Mutations in a minibinder against holo-[acyl-carrier-protein] synthase

The target was holo-[acyl-carrier-protein] synthase from Desulfovibrionaceae, an enzyme that attaches the phosphopantetheine arm to acyl carrier protein. The site was a largely helical surface, bordered by a strand and a loop, with both hydrophobic and charged side chains.

Target sequence: MIVGLGLDVVELSRIAKAHERFGEAFAKRILTADEMAARTGRDPVLTLAGCFSAKEAAVKALGTGFADGITFQCLEVLPDPLGRPVLRLFGPAAARARQIGATAFHVSLTHDRGMAAAVVVAEGPPPAPRMAQVASPCSGCAGAPGGPDLLSPLPSCGPDADPGLWRGPGERIFPDPAAKRRHPGRRPRGRSS

Starting binder, 90 residues: NGPPAYRVRVRVRDIESGELTFRNEAEVSSLSDIEPLIALAPVKIPDEMITFENIRRLLDIAEERLEESDEVSFEEEINGYSVEITVVRL

All structures here were modeled, so every effect on binding is a prediction rather than a measurement. Each mutant was made from, and compared with, the parent sequence, meaning the best design up to that point.

With p.Arg23Gly, in the binder's second strand, computed binding stayed about level. The arginine had hydrogen-bonded to the backbone of target Thr64 and rested against target Phe66 and Ala67, whereas glycine only grazed Phe66. Binder Glu35 also lost its salt bridge to target Arg21. Arginine apparently contributed little on balance, and the parent sequence was kept.

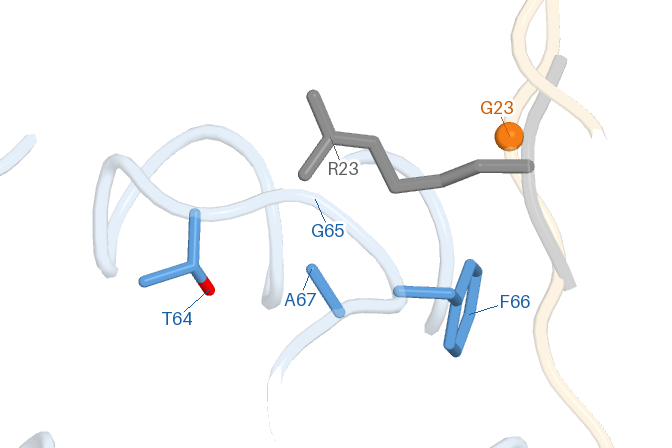
Position 23 in p.Arg23Gly near target Thr64, Phe66 and Ala67, with the old side chain gray, the new one orange and target residues blue. These views use one predicted model apiece and draw its polar contacts as dashes; only those that persist from model to model count as bonds in the text.

The loop mutation p.Ile45Tyr also made little predicted difference. Isoleucine had hydrogen-bonded to target Arg14 through its backbone. The binder now sat differently, with tyrosine making no lasting target contact, so the extra ring found no partner and was not retained.

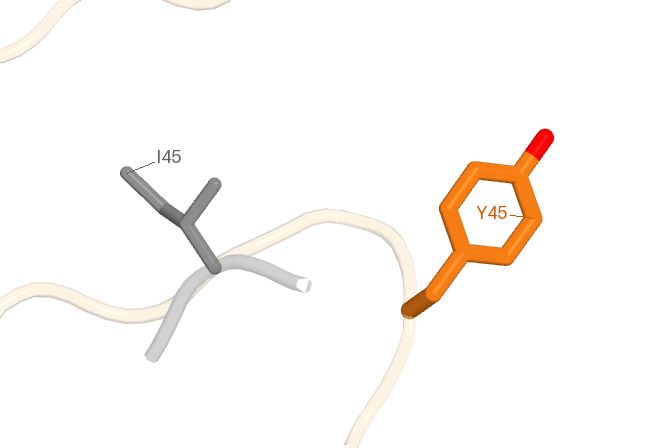
The p.Ile45Tyr site, with the old binder overlaid on the new placement.

The p.Phe52Trp mutant, altered in the binder's second helix, was predicted to bind more weakly. The phenylalanine had lain against target Lys17, Ala18, Arg21 and Phe22. The mutant could not be placed on the target with confidence, so its contacts were unknown, but the larger indole may have been a poor fit there.

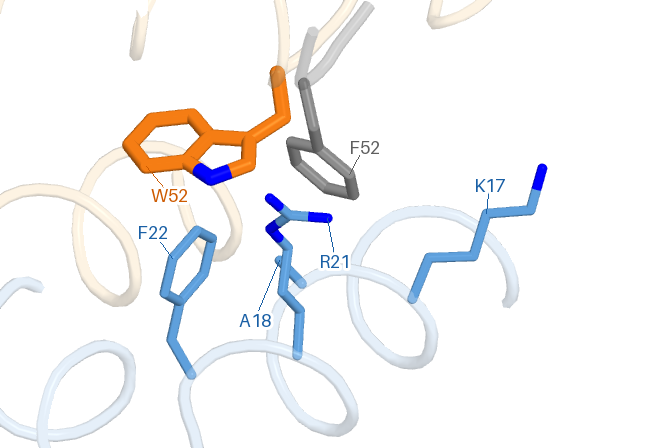
The p.Phe52Trp mutant overlaid on the earlier placement, beside target Lys17, Ala18, Arg21 and Phe22.

Computed binding went down with p.Glu35Leu, in the first helix. Glutamate had formed a salt bridge with target Arg21 and touched target Phe22. Leucine cannot pair with a charge, which may have mattered, although no reliable binding arrangement emerged to confirm this.

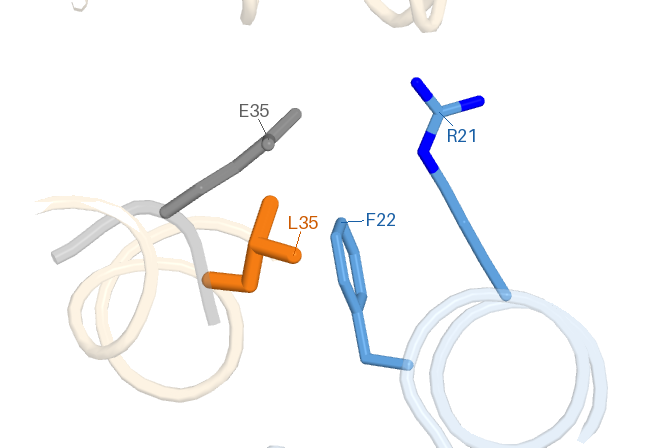
The p.Glu35Leu mutant overlaid on the earlier placement, beside target Arg21 and Phe22.

In the second strand, p.Asn24Gly gave a predicted loss. Asparagine had leaned on target Phe72, and this mutant's position on the target was also uncertain. Glycine removes the contacting side chain and tends to destabilize strands, and either effect could have contributed. The starting design remained the parent sequence.

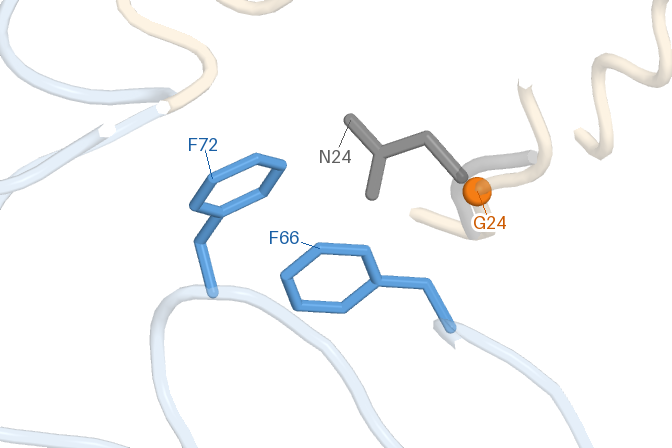
The p.Asn24Gly mutant overlaid on the earlier placement, near target Phe66 and Phe72.

The p.Arg23Gln mutant was predicted to bind more tightly and became the parent sequence. The binder shifted, and glutamine kept the contacts with target Phe66 and Ala67 without arginine's hydrogen bond to target Thr64. Since glycine had merely matched arginine, this loop may suit a medium-length side chain that covers it without bringing a positive charge.

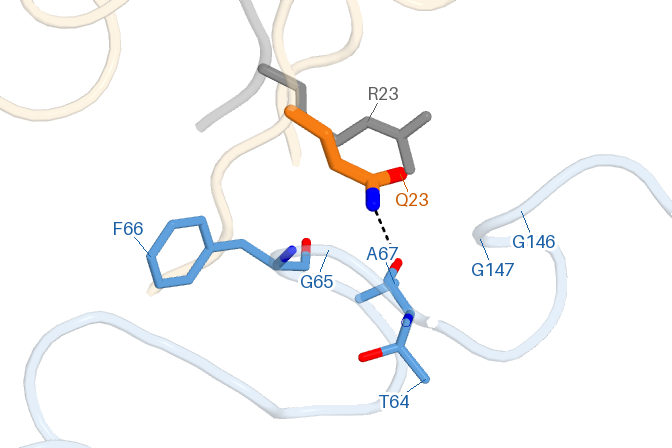
The p.Arg23Gln site with target residues including Thr64, Phe66 and Ala67.

Computed binding went up with p.Pro42Leu, in the first helix, and the mutation was carried forward. Both proline and leucine only brushed target Arg14, so direct contact did not explain the result. As the binder shifted, its Phe22 met target Phe72, its Ala39 met target Phe26 and its Ile55 met target Phe22, while its Gln23 left target Ala67. Replacing proline may have let the helix settle better against these aromatic residues.

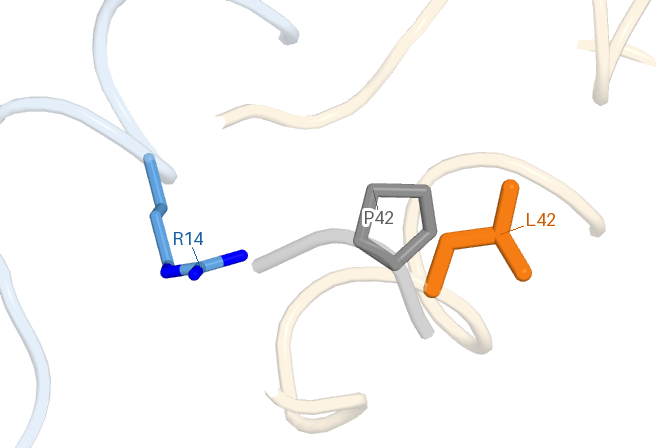
The p.Pro42Leu site beside target Arg14.

The combination p.Pro36Glu/p.Ala39Met/p.Phe52Met brought a large predicted loss and was discarded. In the first helix, Glu36 gained a salt bridge to target Arg29 but lost proline's contact with target Phe26, and Met39 touched target Ala18 and Phe22 instead of Phe22 and Phe26. In the second helix, Met52 kept target Arg21 but lost target Phe22. Further salt bridges, from binder Asp33 to target Arg29 and binder Glu35 to target Arg21, did not compensate. Reduced packing on the aromatic rings was a plausible cause, though no single mutation could be blamed.

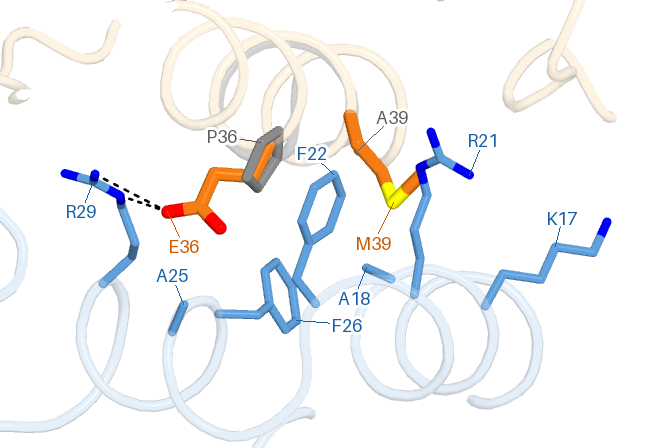
The p.Pro36Glu and p.Ala39Met sites near target Ala18, Phe22, Phe26 and Arg29, with the old binder overlaid on the new placement.

A predicted gain came with p.Glu25Leu, in the second strand, and it joined the parent sequence. Glutamate had scarcely reached target Thr71. After a shift of the binder, Leu25 and binder Val88 both lay against target Phe174, while binder Phe52 lost target Phe22. Leucine suits an aromatic partner, but Phe174 belongs to a proline- and glycine-rich tail that is probably flexible, which made this explanation tentative.

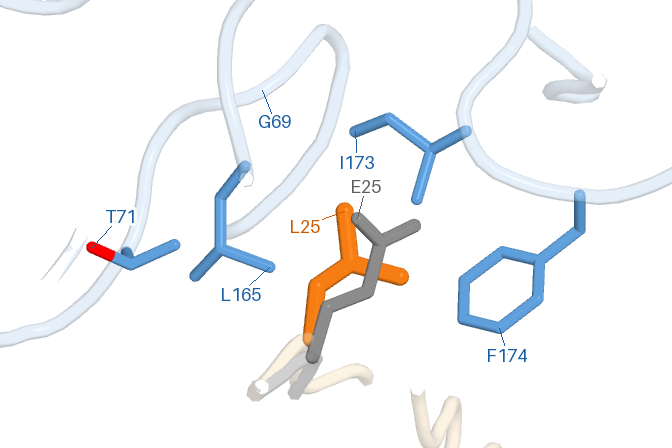
The p.Glu25Leu site near target Thr71 and Phe174, with the old binder overlaid on the new placement.

Predicted binding hardly moved with p.Gln23Glu. In the parent sequence, glutamine now hydrogen-bonded to the backbone of target Phe66, whereas glutamate, in a shifted binder, only skimmed target Phe66 and Ala67. That bond therefore seemed dispensable, with a similarly sized acid serving about as well. Gln23 stayed.

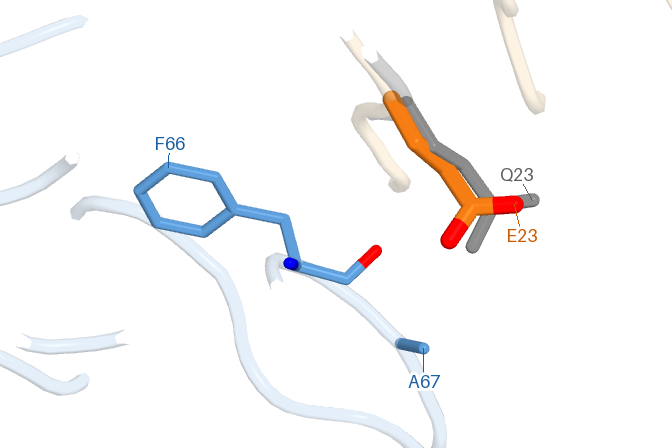
The p.Gln23Glu site beside target Phe66 and Ala67.

The p.Asn24Ile/p.Ala26Phe/p.Ala39Trp mutant was predicted to bind more weakly and was set aside. In the second strand, Ile24 added target Phe66 to the existing Phe72 contact, while Phe26 had no stable partner where alanine had grazed target Arg29. In the first helix, Trp39 gave up target Phe22, lying instead against target Lys17 and Ala18 and hydrogen-bonding to the backbone of target Arg14. The binder sat differently, perhaps displaced by the added bulk, but the individual effects could not be separated.

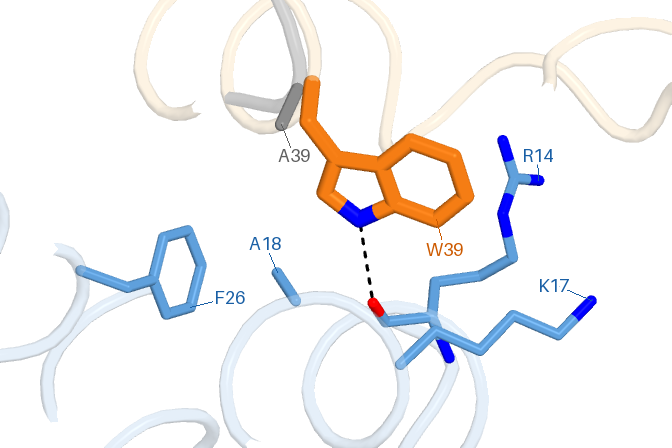
The p.Ala39Trp site near target Arg14, Lys17, Ala18 and Phe26, with the old binder overlaid on the new placement.

In the first strand, p.Arg9Pro lowered computed binding. Arginine had rested on target Phe174, while proline made no persistent contact and the binder adopted another arrangement. Proline lacks the backbone NH used in strand pairing, so a disturbed sheet may have mattered as much as the lost contact. Arg9 was kept.

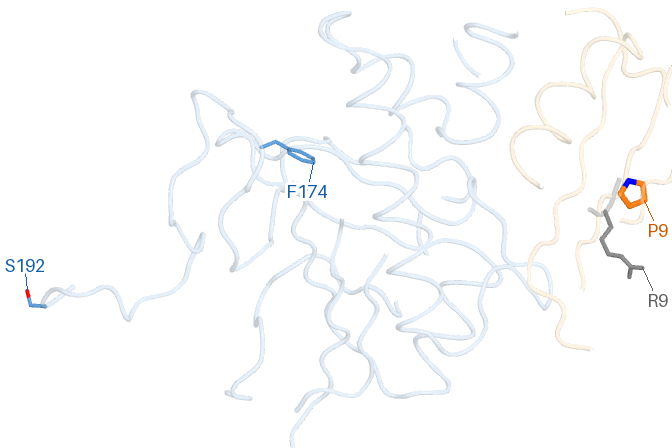
The p.Arg9Pro site with target Phe174 and Ser192.

At the binder's C terminus, p.Leu90Phe left predicted binding essentially unchanged. Neither side chain held a contact with the target, as might be expected of a position outside the interface. A shift gave binder Asp47 a backbone hydrogen bond to target Arg14, without evident benefit, and the mutation was not kept.

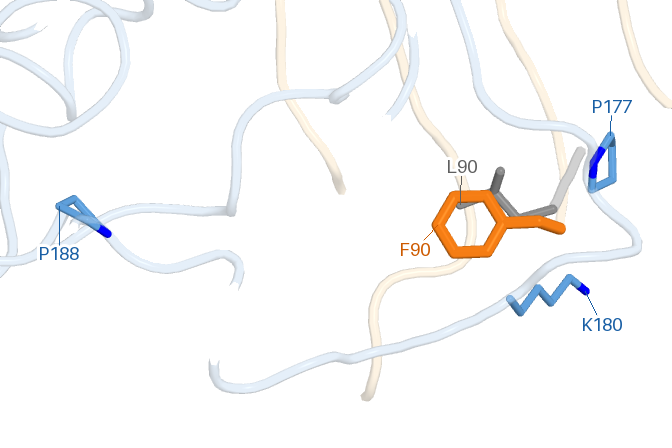
The p.Leu90Phe site with target Pro177, Lys180 and Pro188.

Computed binding fell steeply with p.Leu40Phe, in the first helix. Leucine had nestled among target Phe26, Arg29, Ile30, Phe52 and Phe72, and phenylalanine touched the same residues. The binder shifted, however, pulling its Asn24 off target Phe72 and its Arg9 and Leu25 off target Phe174. The ring was probably too large or too rigid for this mostly hydrophobic pocket, so the same neighbors did not mean an equally good fit. Leu40 stayed.

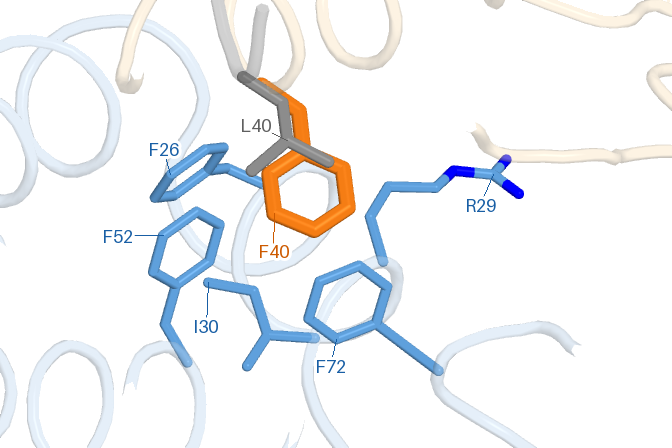
The p.Leu40Phe site among target Phe26, Arg29, Ile30, Phe52 and Phe72.

The p.Leu37Gln/p.Ile45Lys/p.Ile50Phe mutant was predicted to bind much more tightly and became the parent sequence. In the first helix, Gln37 touched target Arg29 as leucine had, and in the following loop Lys45 preserved the backbone hydrogen bond to target Arg14. Phe50, in the same loop, kept isoleucine's contacts with target Arg14 and Lys17, dropped target Ala18 and added a backbone hydrogen bond to Lys17. As the binder shifted, its Lys44 hydrogen-bonded to the backbone of target Val9 and met target Val10, and its Asp47 formed a salt bridge with target Arg14. Binder Glu48 lost its salt bridge to target Lys17, and binder Arg9 and Leu25 left target Phe174. Better seating of the loop may have explained the gain, which belonged to the mutations as a set.

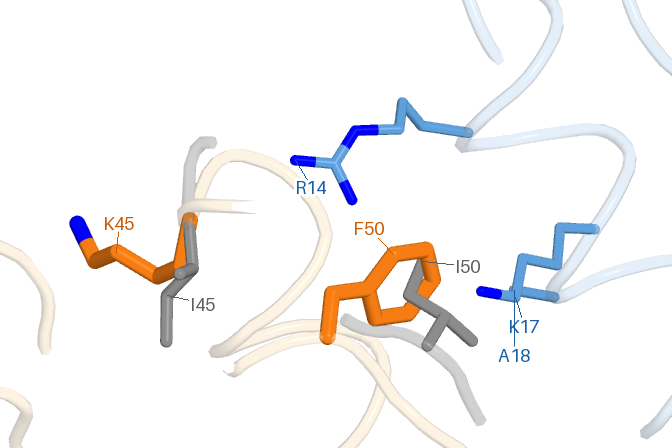
The p.Ile50Phe and p.Ile45Lys sites beside target Arg14, Lys17 and Ala18.

Within that loop, p.Pro46Trp caused a large predicted loss and was not adopted. Proline and tryptophan alike made only glancing contact with target Arg14, but binder Lys44 lost target Val10 and binder Gln23 lost target Phe66. These modest changes did not fully account for the drop. Proline's restricted backbone may have held the loop in shape.

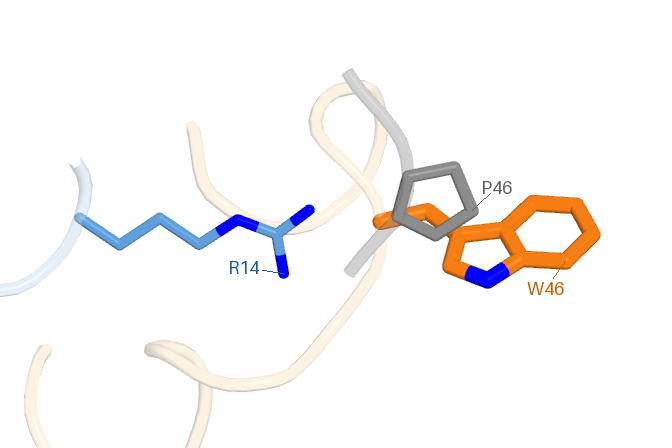
The p.Pro46Trp site beside target Arg14.

With p.Val43Arg, at the end of the first helix, computed binding went down sharply. Valine had fitted against target Arg14, Ile15 and Phe52. Arginine kept Phe52, made a backbone hydrogen bond to target Arg14 and formed a salt bridge with target Glu56, but lost Ile15. The salt bridge probably could not repay the cost of putting a long, charged side chain into a hydrophobic spot, and Val43 was retained.

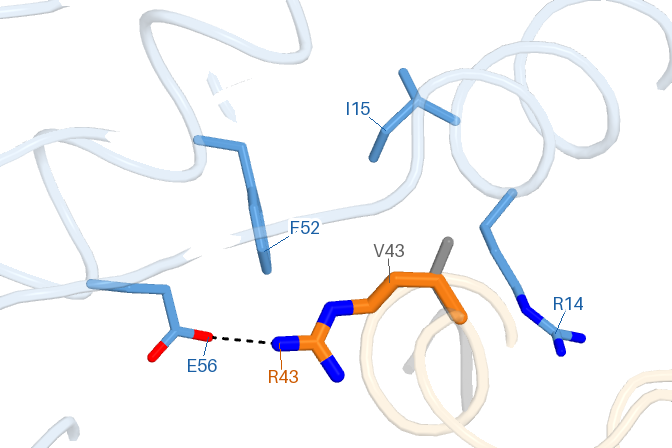
The p.Val43Arg site with target Arg14, Ile15, Phe52 and Glu56.

The p.Phe22Ile/p.Leu40Pro/p.Phe52Arg mutant was predicted to bind far more weakly. In the second strand, Ile22 lost phenylalanine's faint contacts with target Glu56 and Phe72. Pro40 remained in the pocket but no longer reached target Phe52, and may have strained the first helix. In the second helix, Arg52 still touched target Arg21 and Phe22 but lost target Lys17 and put a positive charge next to Arg21. The binder shifted, and its Gln23 left target Phe66 and Ala67. Any of these changes could have contributed.

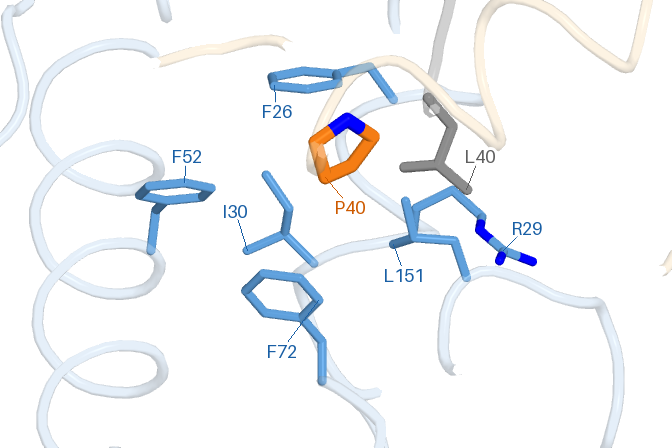
The p.Leu40Pro site near target Phe26, Arg29, Ile30, Phe52 and Phe72, with the old binder overlaid on the new placement.

The best design overall was thus p.Arg23Gln/p.Glu25Leu/p.Leu37Gln/p.Pro42Leu/p.Ile45Lys/p.Ile50Phe. It was predicted to bind much more tightly than the starting design, and its interface was modeled with confidence.

Final binder: NGPPAYRVRVRVRDIESGELTFQNLAEVSSLSDIEPQIALALVKKPDEMFTFENIRRLLDIAEERLEESDEVSFEEEINGYSVEITVVRL

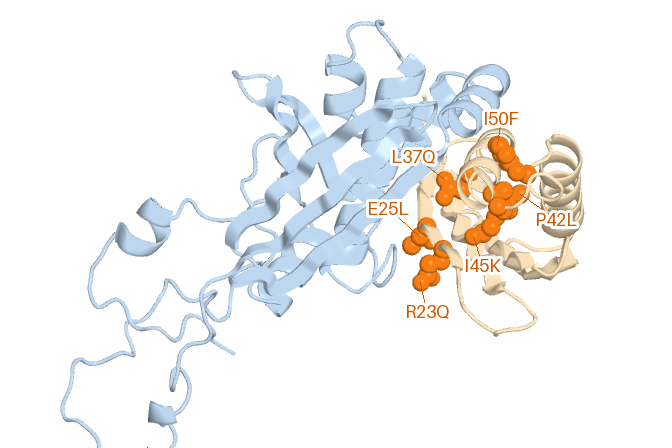
The final complex, with the target pale blue, the binder pale orange and side chains that differ from the start as orange spheres.

Overall, the predictions favored a close hydrophobic fit along the binder's first helix: leucine at 40 in the pocket lined by target Phe26, Ile30, Phe52 and Phe72, valine at 43 against target Ile15 and Phe52, and leucine over proline at 42. Compact Pro36 and Ala39 and aromatic Phe52 of the binder covered target Phe22, and every mutant that replaced one of them lost computed binding, though only position 52 was tested alone.

Around this core, the predictions favored glutamine or glutamate at binder position 23 beside target Phe66, asparagine over glycine at 24 and glutamate over leucine at 35. Leucine was preferred at 25, although its contact with the target's tail did not last. The best loop kept Pro46, with binder Lys44 paired to target Asp8, binder Asp47 paired to target Arg14 and binder Phe50 against target Arg14 and Lys17. Phe50 was supported only together with Gln37 and Lys45. The predictions argued against larger rings at binder positions 40, 46 and 52, arginine at 43, proline in the first strand, and trading hydrophobic packing for extra salt bridges.